# Recognition of a MerR-family regulator by an antibody Fv

The target is a MerR-family DNA-binding transcriptional regulator from Actinomycetes, possibly a single domain of it.

Target (residues unprefixed): MRIGELSARSGASVRSLRYYEEQGLLTAGRDSAGRRRYPESAVARVALIRRGFAASLSSRVIADLLPLLEAACVPRSRALLDAERQRLEAQIAAMTQARTRLDEVIALVTDPTRKCDA

Starting Fv (heavy chain H:, light chain L:, each numbered sequentially): VH: QVQLQESGPGLVKPSETLSLTCAVSGHSIFGFALWGWIRQPPGRGLEWIGSIFDPDNTKTNPSLKSRATISVDTSKNQFSLKLNSVTAADTAVYYCARYSLDDDDDVYWGQGTLVTVSS VL: DIQLTQSPSFLSASVGDRVTIICRASQGIEESLAWYQQKPGKAPKLLIYAASKLQSGVPSRFSGSGSGTEFTLTISSLQPEDFATYYCQQDDSRPWTFGQGTKVEIK

Co-folded model of the target and the binder:
Amino acid sequence: MRIGELSARSGASVRSLRYYEEQGLLTAGRDSAGRRRYPESAVARVALIRRGFAASLSSRVIADLLPLLEAACVPRSRALLDAERQRLEAQIAAMTQARTRLDEVIALVTDPTRKCDA
Amino acid sequence: QVQLQESGPGLVKPSETLSLTCAVSGHSIFGFALWGWIRQPPGRGLEWIGSIFDPDNTKTNPSLKSRATISVDTSKNQFSLKLNSVTAADTAVYYCARYSLDDDDDVYWGQGTLVTVSS
Amino acid sequence: DIQLTQSPSFLSASVGDRVTIICRASQGIEESLAWYQQKPGKAPKLLIYAASKLQSGVPSRFSGSGSGTEFTLTISSLQPEDFATYYCQQDDSRPWTFGQGTKVEIK
């Protein structure tokens, strides 16, 4: 299929499909006119790539994950995803702490005895 | 609702470094997007400078011979351009832009800022 | 790098005219072409993406066609607000490149 059909069937925009190709996540064949050609399996592969980015995985992690999923390698796929989950949990904790610190600053400047001369 | 605003010096001396910042509001810089810089010499056409997705995914135009560096400051929700060793040929209006990577191909542009390279 | 060449570079037209601008690519880019409108002192505005898809909020008098190496922007009935410079841009491969522009002026 051509890139326009892949875009329609997968929901990914043409710019996104070009980006996936640049990142090595998606590979197109070329026809005699030099046009990109994709197998039927590309629809499912694009769906997995979109799910990976929606879960905030890097393109490198997605590139490592895709062959493991295609080979049904559950232990290695699980180990990779658990490491990424731990990274996300650490980021959530850091942002929660930052929000708590900001709330403390807001409380300091919102003292109800404080006056604001107009 | 994404708004982009360029800032930086309007005048830069030859051989110095041009440094611009794009402030992003109405959207997190960590969304699905490419963050880019484009320039336009006065009365001339548009030239793509480069884009960044994250620090490991930066691309620049080879015509700039590695003089351009694009970076992100996540704590300030902004991204930046540095262009080294400027000459009069680098005088242009500089635009920052957001290229969508979701299910559309939208592009959001800043207002542009003129940078003049003059002794 | 993919070079984009626009024809004509300069065009004088009257309100109500049909205007056609051509963009030629130095190699095949399939449908990976956008058209932008730029008015003096303003940022470019996206009109057409993916060769033929109309951007939201753009009047239907604008249309795009083409694939591969030759692309056309058409304005079916030129309006006073359409006097501007028009650029094609490819995003098939890096570096992304622009055509040299076509300035459309009042006759």

All structures and binding effects here are model predictions, and experiments might show otherwise.

## H:S100D + H:D105R

In CDR-H3, H:S100 makes a backbone hydrogen bond with R15, while H:D105 hydrogen-bonds to S13 and forms a salt bridge with R15. The predicted effect on target engagement is about neutral, so the starting design remains the incumbent.

H:D100 keeps its bond, but H:R105 has no lasting contact. Neighbouring loop residues form new backbone bonds with S13 and R15, which may compensate.

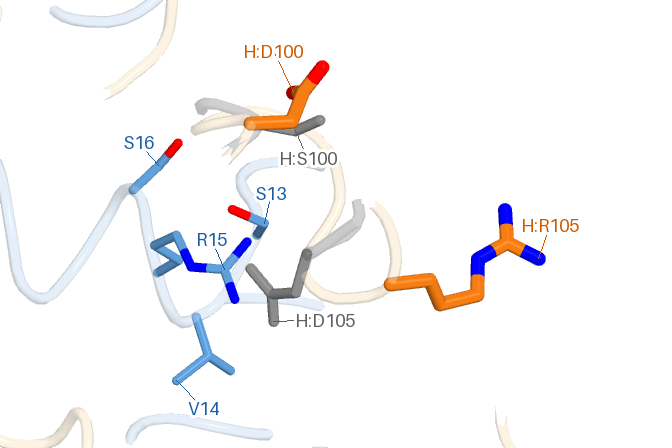
H:S100D + H:D105R near S13 and R15, with old side chains gray, new ones orange and target residues blue. Only one of the repeated predictions is pictured each time, with dashes for its possible hydrogen bonds; the text counts only contacts that most of the models share.

## H:N57D

H:N57, in CDR-H2, hydrogen-bonds to Q23. According to the structural model, the replacement increases binding, and this variant becomes the incumbent.

H:D57 lies against Y19 and hydrogen-bonds to it. A carboxylate is probably a better acceptor for the tyrosine hydroxyl than an amide is.

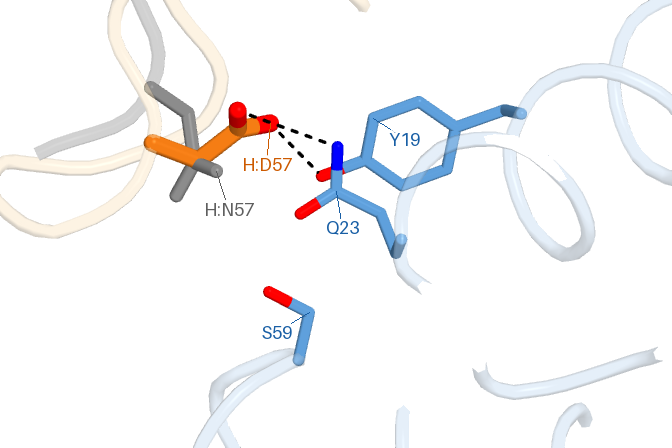
H:N57D beside Y19 and Q23.

## H:F32H + H:F53Y

H:F32, in CDR-H1, rests on the target's F53, and H:F53, in CDR-H2, on both F53 and Y19. With these replacements, the complex is predicted to form more readily, and both are carried forward.

The new rings keep the same partners, and H:L101 gains a backbone hydrogen bond with S16. More polar rings may suit this patch, but the contacts do not single out either change.

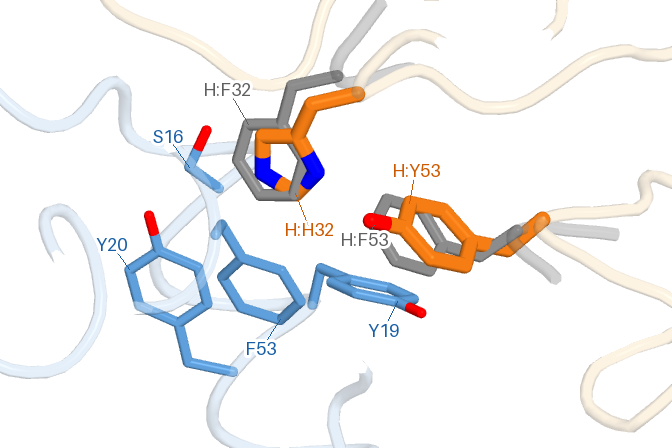
H:F32H + H:F53Y near the target's Y19 and F53.

## H:D57Q + H:Y99S

In the incumbent, H:D57 hydrogen-bonds to Y19 and Q23, and H:Y99 of CDR-H3 lies against R15. With both replacements in place, the binder appears in the model to underperform the incumbent, which stays.

H:Q57 bonds to S59 instead, H:S99 still touches R15, and H:D102 loses bonds with S13 and S16. Giving up the Y19 bond is one plausible cause.

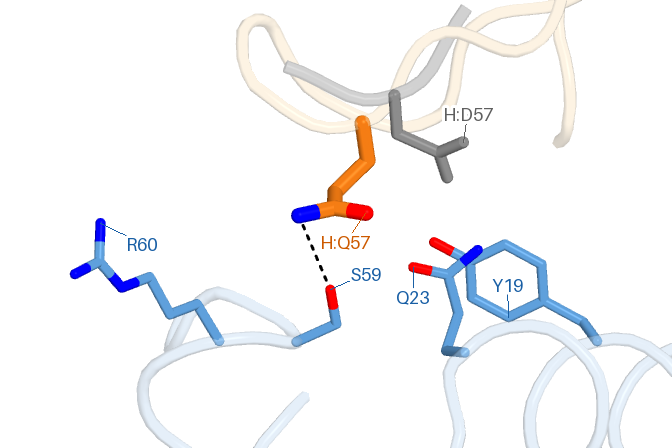
H:D57Q among Y19, Q23 and S59.

## H:F30I + H:L34P

In CDR-H1, H:F30 only grazes Q91, whereas H:L34 sits against Y19. This variant is predicted to be a far weaker binder and is dropped.

Neither new residue holds a contact, and H:Y53 leaves the target's F53. Proline lacks a backbone NH and restricts the chain, so it may distort the support for Y19.

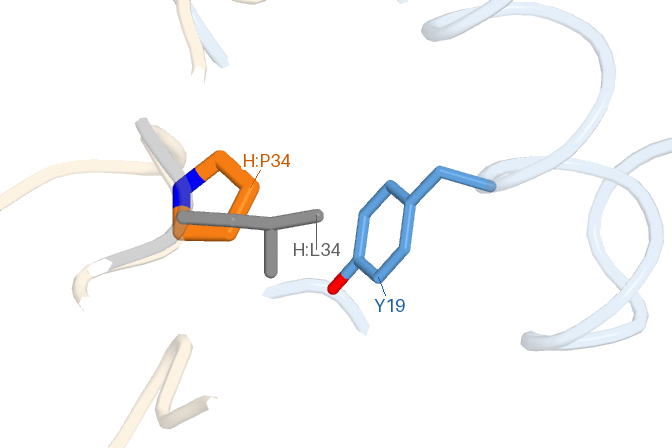
H:L34P beside Y19.

## L:E30D + L:D91E

L:E30, in CDR-L1, touches R35 and forms a salt bridge with R36. L:D91, in CDR-L3, now only brushes R15 and R18. Owing to these replacements, the modelled complex strengthens, and both join the incumbent.

L:D30 pairs with both R2 and R36 and touches I3. The longer L:E91 forms a salt bridge with R15, while H:D105 loses its own. Since the charges are unchanged, better placement among the arginines is the likely explanation.

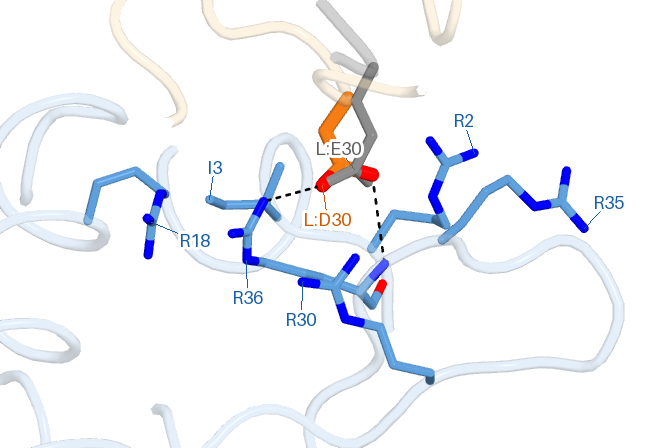
L:E30D near R2, I3 and R36.

## H:L34Y + H:D102L

H:L34 contacts Y19, while H:D102 of CDR-H3 hydrogen-bonds with S13 and S16 and pairs with R50. Predicted target engagement is reduced, so the incumbent stands.

H:Y34 reaches both R15 and Y19, but H:D57 loses its Y19 bond. H:L102 keeps only an S16 bond, and H:D103 takes over R50. Crowding around Y19 and the loss of polar bonds could both contribute.

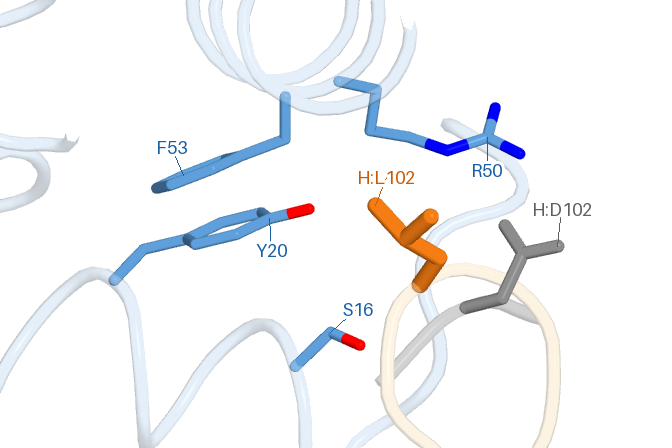
H:D102L near S16 and R50.

## L:E31Y + L:E91T

L:E31, in CDR-L1, forms a salt bridge with R2, as L:E91 does with R15. The model indicates that these replacements decrease binding, and neither is kept.

L:Y31 lies on I3 and G4, while L:T91 scarcely reaches R18. The new packing apparently cannot repay the loss of two ion pairs.

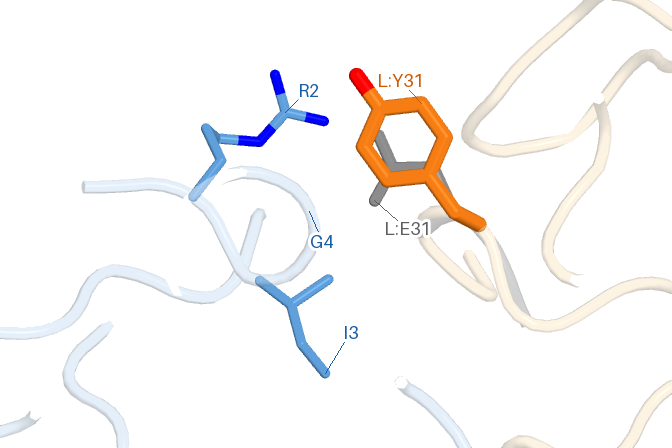
L:E31Y near R2, I3 and G4.

## H:H32F + H:D105F

H:H32 rests on the target's F53, and H:D105 hydrogen-bonds with S13 and R15. After these replacements, the complex is expected to form less readily, so the incumbent remains.

H:F32 touches F53 and A54, H:F105 merely leans on S13, and H:D102 loses bonds with S13, S16 and R50. A bulky hydrophobic ring may unsettle this polar loop, though reverting H:H32 could also matter.

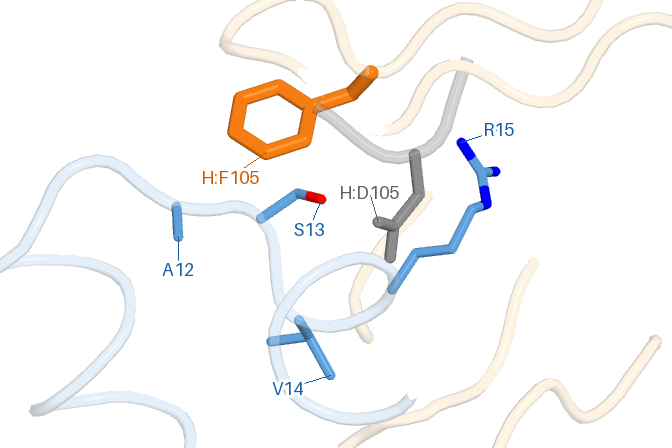
H:D105F near S13 and R15.

## H:D105K + L:E31L

H:D105 bonds with S13 and R15, and L:E31 pairs with R2. With both replaced, the binder appears computationally to match the incumbent, which is retained.

H:K105 holds no contact, H:D104 gains bonds to S13 and V14, and L:L31 touches I3. As with arginine at H:105, the loop seems to compensate. The R2 bridge of L:E31 also looks dispensable here, pointing tentatively to L:E91T in the earlier loss.

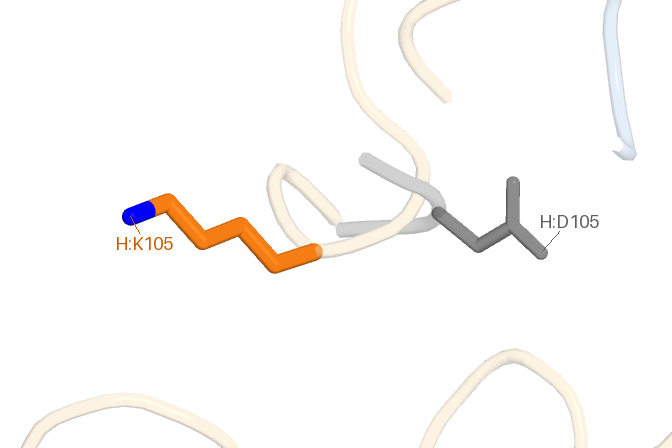
H:D105K, with the old binder overlaid on the new pose and no target residue close enough to draw.

## L:D30E + L:S93L

L:D30 pairs with R2 and R36, while L:S93 of CDR-L3 skims R18. This variant is predicted to be about as effective a binder as the incumbent and is not adopted.

L:E30 keeps the R36 bridge, L:L93 remains peripheral, and both salt bridges to R2 disappear. Either acid seems to serve at L:30, hinting that L:D91E mattered more in the earlier gain.

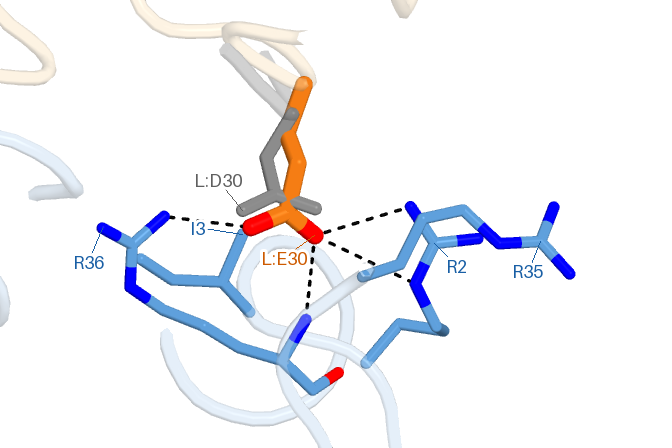
L:D30E near R2, R35 and R36.

## H:L101Y + H:D104F

In CDR-H3, H:L101 lies against R15 and Y19, and H:D104 makes a backbone hydrogen bond with S13. Owing to the replacements, the predicted complex weakens, and the incumbent stays.

H:Y101 preserves the leucine's contacts, but H:L34 loses Y19 and H:F104 hardly meets S13. The larger rings may displace useful contacts without adding any.

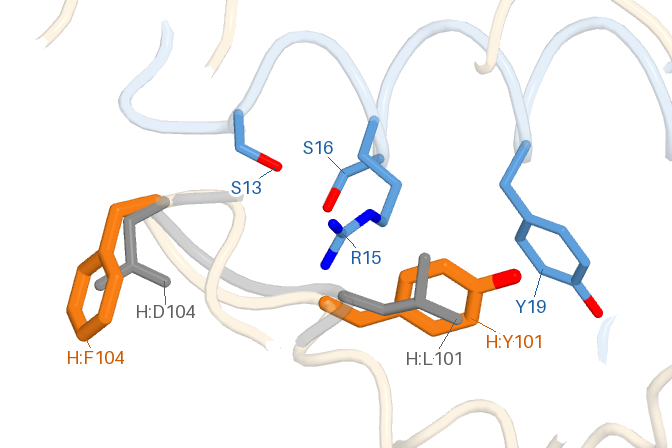
H:L101Y + H:D104F near S13, R15 and Y19.

## H:F30S + L:R94Y

H:F30 has no persistent contact, while L:R94 of CDR-L3 forms a salt bridge with E22. Computed target engagement is comparable to that of the incumbent, which is kept.

H:S30 also stays clear of the target, and L:Y94 rests against E22, so this ion pair seems replaceable. The apparent tolerance at H:30 also makes H:L34P the likelier source of the earlier large loss.

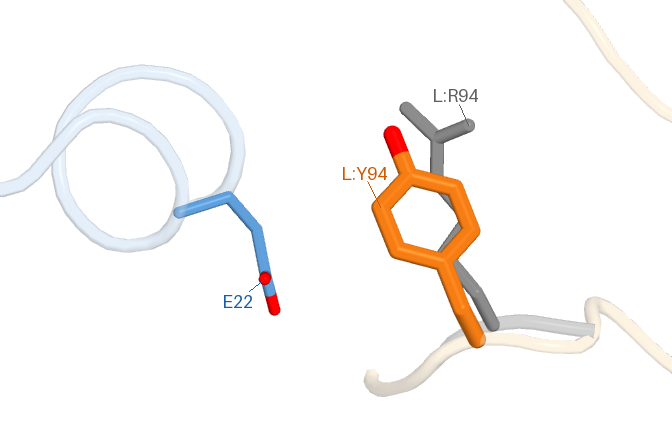
L:R94Y beside E22.

## H:D103I + L:D30L

H:D103, in CDR-H3, lightly touches G11, S13 and R50, while L:D30 pairs with R2 and R36. According to the model, these replacements decrease binding, and they are discarded.

H:I103 remains marginal. L:L30 touches I3 and R36 but cannot form salt bridges, and L:E31 loses R2. Removing charge beside R36 is the likelier cause, though it is not tested alone.

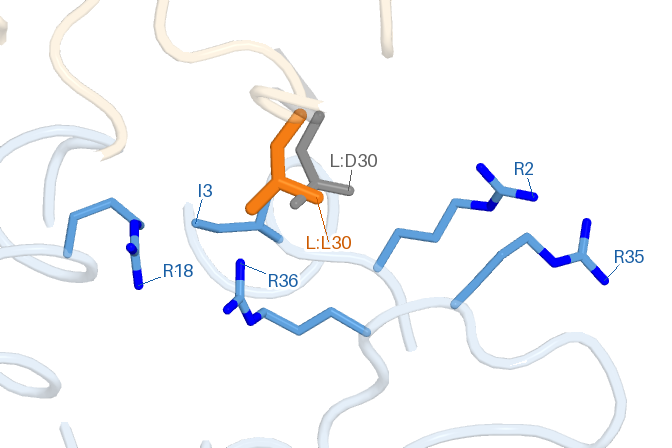
L:D30L near R2, I3 and R36.

## What the target wants from a binder

The best design carries H:F32H + H:F53Y + H:N57D + L:E30D + L:D91E. It is predicted to bind far better than the starting Fv, with a confidently modelled interface.

Final Fv: VH: QVQLQESGPGLVKPSETLSLTCAVSGHSIFGHALWGWIRQPPGRGLEWIGSIYDPDDTKTNPSLKSRATISVDTSKNQFSLKLNSVTAADTAVYYCARYSLDDDDDVYWGQGTLVTVSS VL: DIQLTQSPSFLSASVGDRVTIICRASQGIDESLAWYQQKPGKAPKLLIYAASKLQSGVPSRFSGSGSGTEFTLTISSLQPEDFATYYCQQEDSRPWTFGQGTKVEIK

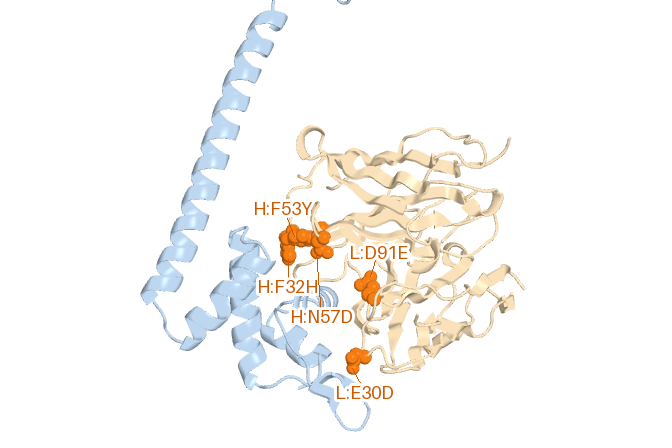
The final complex, with the target pale blue, the binder pale orange and side chains that differ from the start as orange spheres.

The predictions favor acids facing the target's arginines: aspartate or glutamate at L:30 for R36, and glutamate at L:91 for R15. L:D92, never varied, pairs with R18 and R36.

Around Y19 and the target's F53, they favor aspartate at H:57, leucines at H:34 and H:101, and the polar rings H:H32 and H:Y53. Along S13, R15 and S16, they favor a polar CDR-H3 that makes many backbone hydrogen bonds, with H:D102 also reaching R50.

H:30, L:31, L:93 and L:94 appear more tolerant, and H:105 accepts either charge. The predictions disfavor proline at H:34, larger rings crowding Y19, hydrophobic residues in place of the CDR-H3 aspartates, and loss of charge at L:30 or L:91. These cautions all come from paired replacements, so the share of each position remains an inference.